Interviewer: The target is a bacterial GNAT family N-acetyltransferase: MKRPALRFQCLPFDLLDAGRLYQIMTLRQEVFVVEQACAYLDADGKDLLCHHILGYHPDGRLWAYARIIPPGLSYEGYVSIGRVVTAPEARRFGYGKELMAESVAYIESLYGKAPVKISAQAYLIGFYASFGFKTVGEEYLEDGIPHIGMVRGGG

The starting minibinder is: DEEEEEAQRILERLMRRFLRLLREYIREFRREGILTEEVIRRLRRVRRAAQEVMDAPGDQGERHMEEIIERLRELREEIIEEGRRRRRRRRR

Modelled complex:
Amino acid sequence: MKRPALRFQCLPFDLLDAGRLYQIMTLRQEVFVVEQACAYLDADGKDLLCHHILGYHPDGRLWAYARIIPPGLSYEGYVSIGRVVTAPEARRFGYGKELMAESVAYIESLYGKAPVKISAQAYLIGFYASFGFKTVGEEYLEDGIPHIGMVRGGG
Amino acid sequence: DEEEEEAQRILERLMRRFLRLLREYIREFRREGILTEEVIRRLRRVRRAAQEVMDAPGDQGERHMEEIIERLRELREEIIEEGRRRRRRRRR
Repeated sequence: MKRPALRFQCLPFDLLDAGRLYQIMTLRQEVFVVEQACAYLDADGKDLLCHHILGYHPDGRLWAYARIIPPGLSYEGYVSIGRVVTAPEARRFGYGKELMAESVAYIESLYGKAPVKISAQAYLIGFYASFGFKTVGEEYLEDGIPHIGMVRGGG
Repeated sequence: DEEEEEAQRILERLMRRFLRLLREYIREFRREGILTEEVIRRLRRVRRAAQEVMDAPGDQGERHMEEIIERLRELREEIIEEGRRRRRRRRR
């Protein structure tokens, strides 16, 4: 089966029309709420201040998403990336690398050389390092799964 | 290529297994009256870890997903035991 090429777009919240917002919230609810059969409030108020990265299947379905979090909202002095997700039907094609590459490119377009920080699973250090992230600080556990801070850019 | 496609299929199968177990455990915790907000947050963190490996597997993706499935099983046992201790304290 041929891997569809996704079309990416990056919009601040104010430029999301109702249709795009509906697609974003549908995808996040499908993956973060429905798949685990546990309710929680996924809309956390940060969305209003973020840029939203949308990756579309050629037929218009939203298959990949992330949000760019401005400096000071998650980490003082750092841009960050959150709510990274691919649609269940897109998982077989492995769009994670492409989504991260687009995210980094959009961050550079919006914020220049500003540093980016994430909390990464230790399992994924190699993945993030391939995009220029480097570990900072020491590992810590989140429910038995090791994590570490990672930073890209800055000085 | 064929190696990457096969690896991705294996990962998808492991993710489906993870989600099936997660749903089973949530139903169990609900029946036992121990599906608290704290328990939900803990399960979501393990769920997020599985999602991240699924989306960015690397060479070790299969092994990492298997370890996360085992962590989910361990977490279930911890949650059940914590719930039993809470009931014993309330009855005293």

Designer: Every structure here, and every gain, loss or tie, is a computed estimate rather than a measurement.

Interviewer: Are the binder changes L22H and Q51W expected to enhance or reduce affinity?

Designer: They are expected to reduce it greatly. Leu22 originally rests against target Gln36, and Gln51 hydrogen-bonds to target Arg91. The variant cannot be placed reliably on the target, so its contacts offer no explanation.

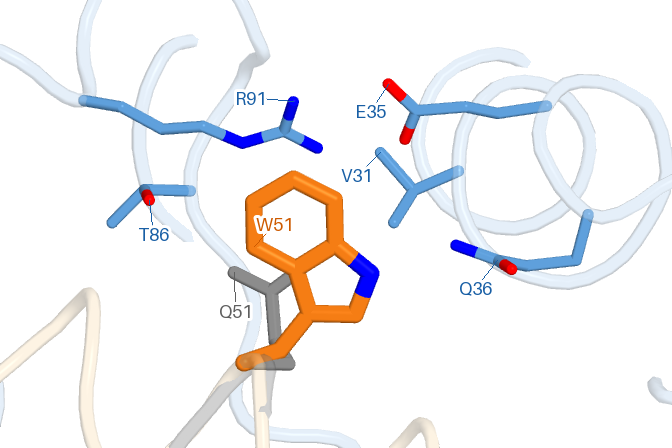
Q51W near target Glu35, Thr86 and Arg91, with the old side chain gray, the new one orange and target residues blue. The close-ups each come from a single predicted structure, whose polar contacts are dashed; the discussion ignores those that don't recur across predictions.

Interviewer: Claim: the Q8E and R23K variant is a better binder than the running best. Agree or disagree?

Designer: Disagree; it is predicted to bind worse. Gln8 and Arg23 hydrogen-bond to the target backbone at Arg91 and Glu35 respectively, whereas their replacements only graze the target. Glutamate cannot donate such a bond and lysine has less reach, which may explain the loss.

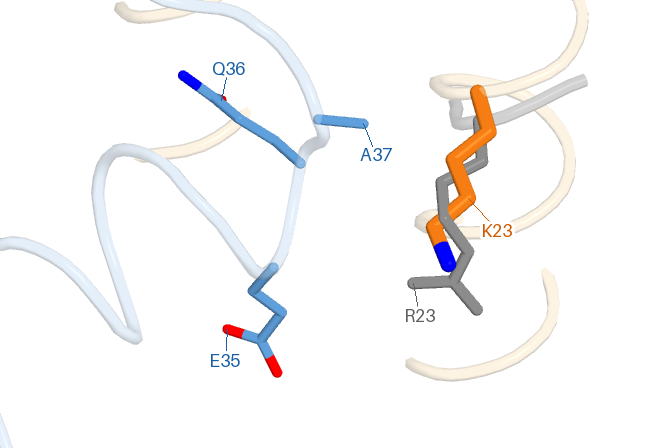
R23K beside target Glu35, Gln36 and Ala37.

Interviewer: Imagine the running best with only L19H and R42K. How would its affinity compare?

Designer: Predicted affinity is far lower. Leu19 lies against target Glu35, and Arg42 forms a salt bridge with target Asp143. With both replaced, no dependable binding arrangement emerges, and neither change can be singled out.

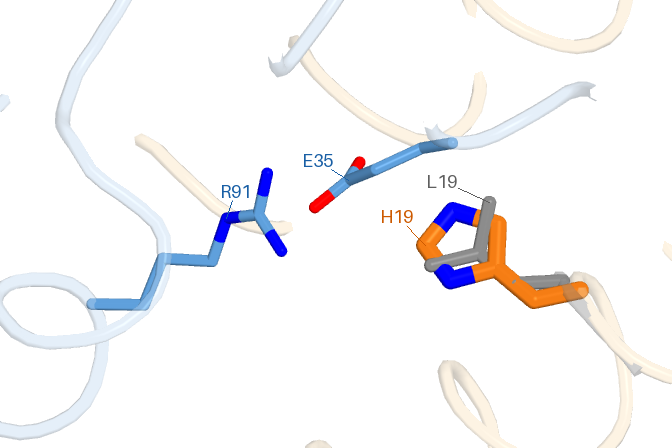
L19H near target Glu35 and Arg91.

Interviewer: True or false: M15Q with Q51D would boost affinity.

Designer: False; computed affinity goes down. Asp51 turns a hydrogen bond with target Arg91 into a salt bridge, while binder position 15 still only brushes that arginine. However, binder Gln8 and Arg23 lose their bonds to the target backbone, possibly outweighing the new charge pair.

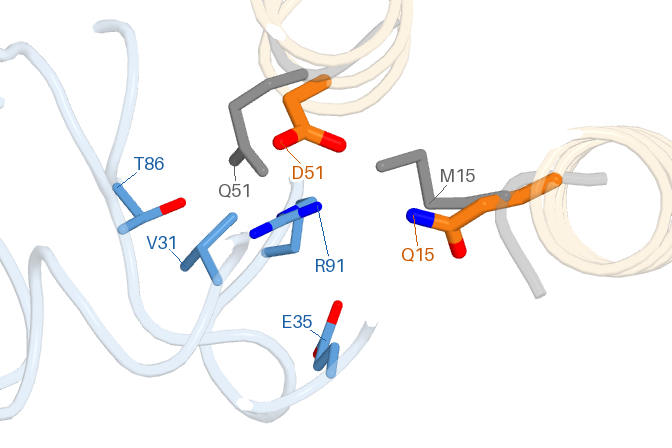
Q51D and M15Q near target Glu35, Thr86 and Arg91.

Interviewer: Do L19W and R44L give better affinity than the running best has?

Designer: No, much poorer predicted affinity, with no trustworthy placement. Leu19 normally meets target Glu35, and Arg44 meets target Tyr40. Both variants replacing Leu19 fare badly, hinting that leucine suits this spot, though each carries another change.

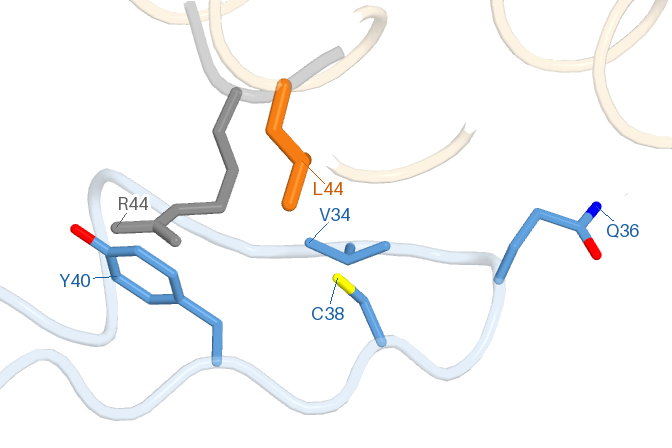
R44L near target Gln36, Cys38 and Tyr40.

Interviewer: Are Q8R and V53L expected to be affinity-enhancing or affinity-reducing?

Designer: Expected to be neither, so the starting design remains the running best. Arg8 keeps glutamine's bond to the target backbone at Arg91 and adds one at Arg92, without evident benefit. Leu53, like the valine, only skims target Gln121 and Leu124.

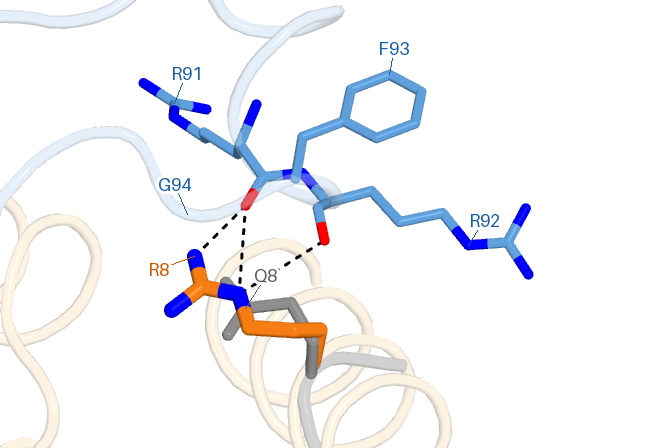
Q8R beside target Arg91, Arg92, Phe93 and Gly94.

Interviewer: Suppose I claim that D1S with E67F makes a better binder. Do you agree?

Designer: I agree, it is predicted to bind better and becomes the running best. Binder position 1 makes no lasting contact either way. Phe67 gives up glutamate's hydrogen bond to target Tyr123 and lightly meets target Gly144 and Ile145. Elsewhere, the backbone of binder Gly61 gains a bond to target Tyr123, and binder His64 gains one to target Gln121, so the benefit may be indirect.

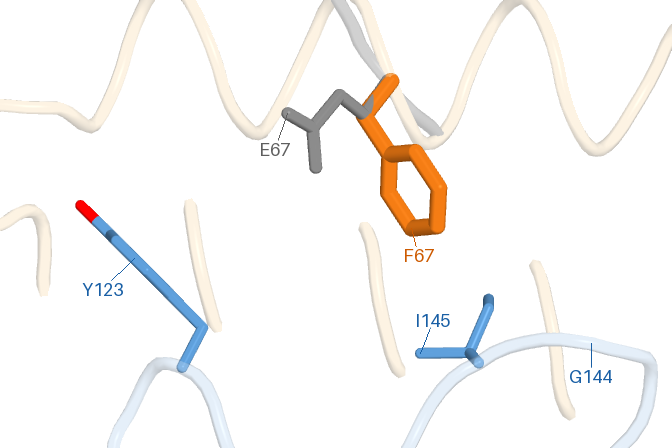
E67F near target Tyr123, Gly144 and Ile145.

Interviewer: Picture that running best with E5W and R45L added. How does its affinity compare?

Designer: Modelled affinity is lower. Trp5 reaches target Phe93, where glutamate had no stable contact. But Leu45 largely loses arginine's contact with target Glu142 and cannot keep its salt bridge to target Asp143. That acidic patch probably prefers a positive partner.

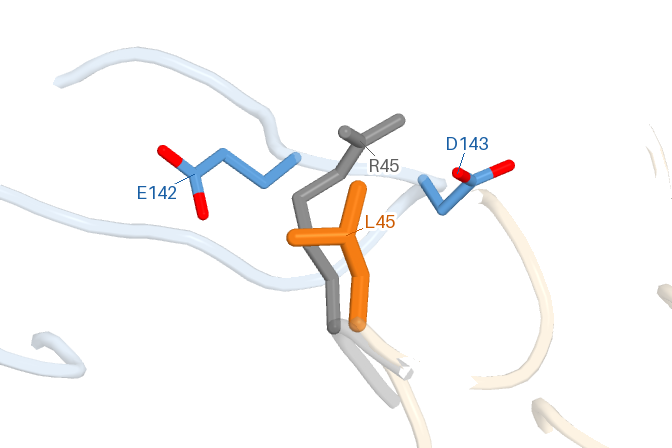
R45L beside target Glu142 and Asp143.

Interviewer: True or false: V53L with G58P would raise affinity.

Designer: False; predicted affinity falls. Both positions shift from target Tyr123 to Leu124, and the backbone bonds from binder Gly58 and Gly61 to Tyr123 disappear. Proline constrains the loop and lacks a backbone amide hydrogen, making it a plausible but unproven cause.

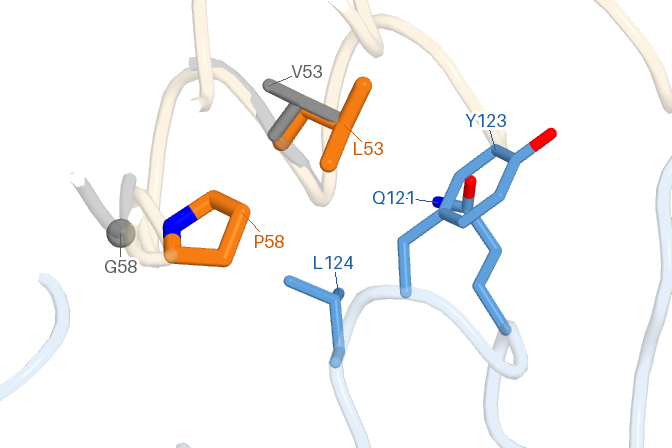
V53L and G58P near target Gln121, Tyr123 and Leu124.

Interviewer: Do M15Y and A56W improve on the running best's affinity?

Designer: No, it is predicted to be poorer. Tyr15 hydrogen-bonds to target Glu35, whereas methionine only grazed target Arg91. In the binder's loop, Trp56 keeps alanine's contact with target Phe127 and reaches others, including Met100 and Tyr128. Yet binder Gln8 and Arg30 lose bonds to the target backbone, perhaps because the added bulk shifts the first helix.

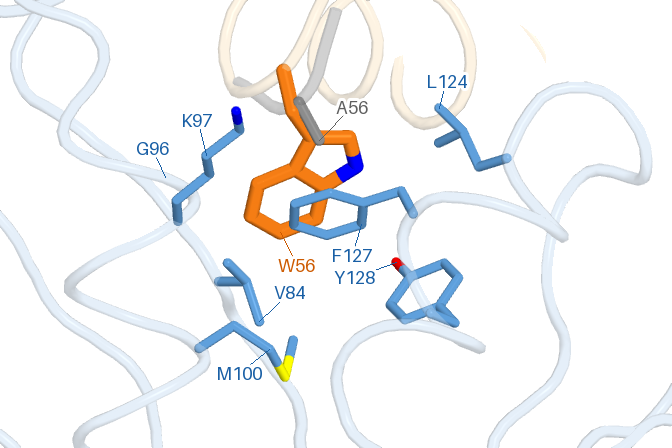
A56W among target Val84, Met100, Leu124, Phe127 and Tyr128.

Interviewer: Should we expect R23A with G61F to enhance or reduce affinity?

Designer: Expect a large reduction. Phe61 preserves glycine's backbone bond to target Tyr123. Ala23, however, loses arginine's bond to the backbone of target Glu35 and nearly all its contact along Glu35, Gln36 and Ala37. That shortening seems the likelier cause.

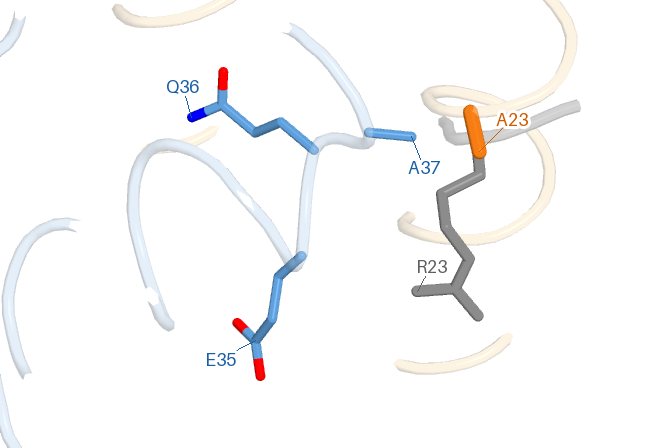
R23A beside target Glu35, Gln36 and Ala37.

Interviewer: Claim: the M54V and H64Y variant binds better than the running best. Agree or disagree?

Designer: Agree, it is modelled to bind better, and both changes carry forward. Val54 retains methionine's contact with target Arg91. Tyr64 stays against target Tyr123 but drops histidine's bond to target Gln121. Binder Gln8, Glu12 and Met15 gain contacts with target Phe93, Arg92 and Arg91 respectively, suggesting a closer fit of the first helix that neither change can claim alone.

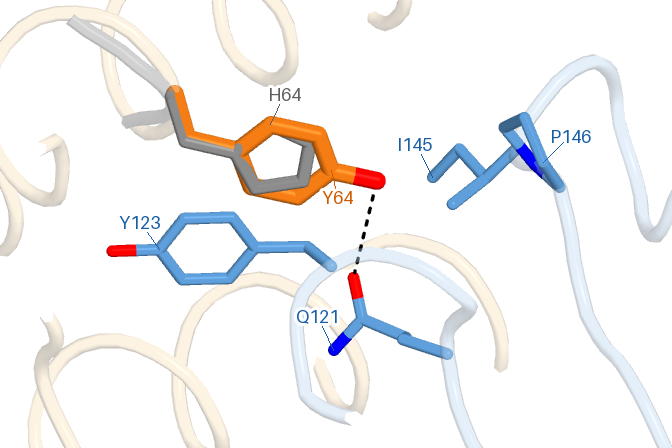
H64Y near target Gln121, Tyr123, Ile145 and Pro146.

Interviewer: Imagine adding only E12M and R48H. Where would affinity stand?

Designer: It is predicted to be lower. Met12 touches target Arg91 and Arg92 as glutamate did, but without the complementary charge. His48 loses arginine's salt bridge to target Glu142. Weaker charge attraction at either site could be responsible.

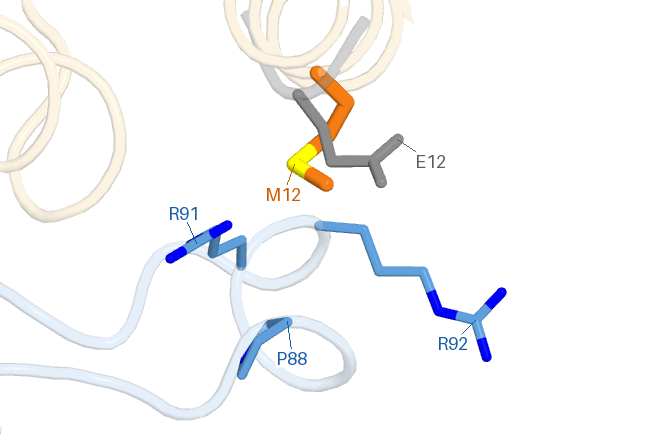
E12M near target Pro88, Arg91 and Arg92.

Interviewer: True or false: Q8R with M15F would boost affinity.

Designer: False; computed affinity drops. Phe15 meets target Arg91 as methionine did. Arg8 again adds a bond to the backbone of target Arg92, but gives up glutamine's contacts with target Phe93 and Gly94. The starting design lacked those contacts, which may be why Q8R seemed harmless there, although its partner change differs too.

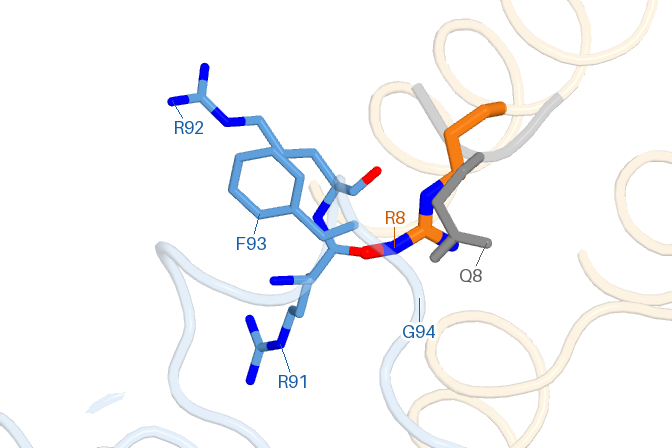
Q8R alongside target Arg91, Arg92, Phe93 and Gly94.

Interviewer: Do R42H and E52L give better affinity than the running best has?

Designer: No, poorer predicted affinity. His42 replaces the salt bridge to target Asp143 with a hydrogen bond. Leu52 trades glutamate's hydrogen bond to target Gln121 for nonpolar contact with target Val84. Binder Ala49 and Arg71 also lose contact with target Ile145, so several losses may contribute.

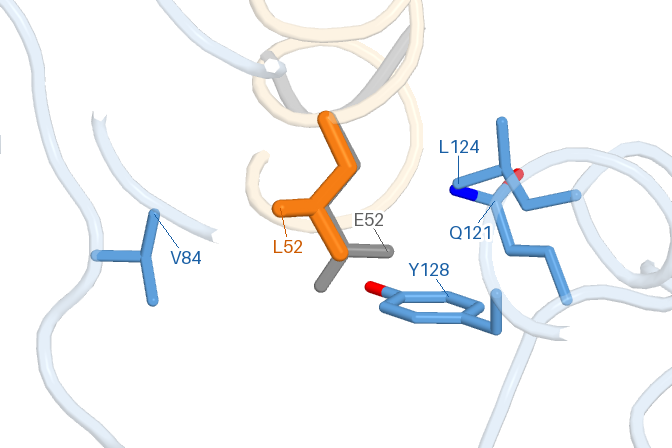
E52L near target Val84, Gln121, Leu124 and Tyr128.

Interviewer: Which design is best overall?

Designer: The one carrying D1S, M54V, H64Y and E67F: SEEEEEAQRILERLMRRFLRLLREYIREFRREGILTEEVIRRLRRVRRAAQEVVDAPGDQGERYMEFIIERLRELREEIIEEGRRRRRRRRR

It is predicted to bind far better than the start, with moderate confidence in its interface.

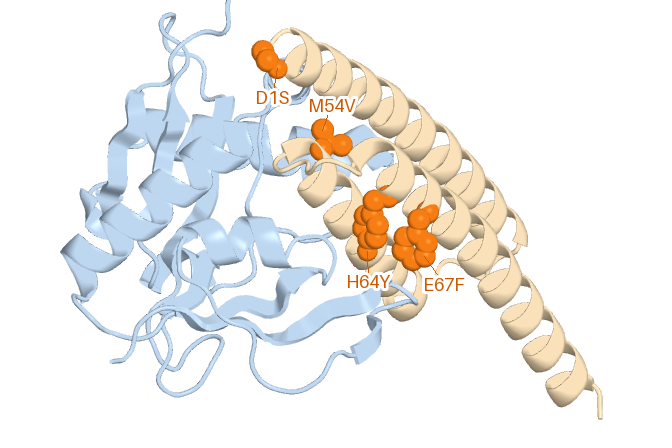
The final complex, with the target pale blue, the binder pale orange and side chains that differ from the start as orange spheres.

Interviewer: What does this target want from a binder?

Designer: On the binder's first helix, the predictions favor Gln8 and Arg23 donating hydrogen bonds to the target backbone at Arg91 and Glu35, with Leu19 and Leu22 against target Glu35 and Gln36. On the second, they favor arginines at 42, 45 and 48 facing the target's acidic Glu142 and Asp143, Arg47 pairing with target Glu35, and polar Glu52 and Asp55 bonding to target Gln121 and Thr86. Compact Val54 sits against target Arg91. On the third, they favor aromatic Tyr64 and Phe67 against target Tyr123 and Pro146.

Because the changes come in pairs, advice on single positions is tentative. Still, the predictions discourage shortening Arg23, replacing Leu19, removing positive charge opposite the acidic patch, or putting bulk at 56 or proline at 58 in the binder's loop. They generally favor keeping the bonds to the target backbone over gaining new contacts at their expense.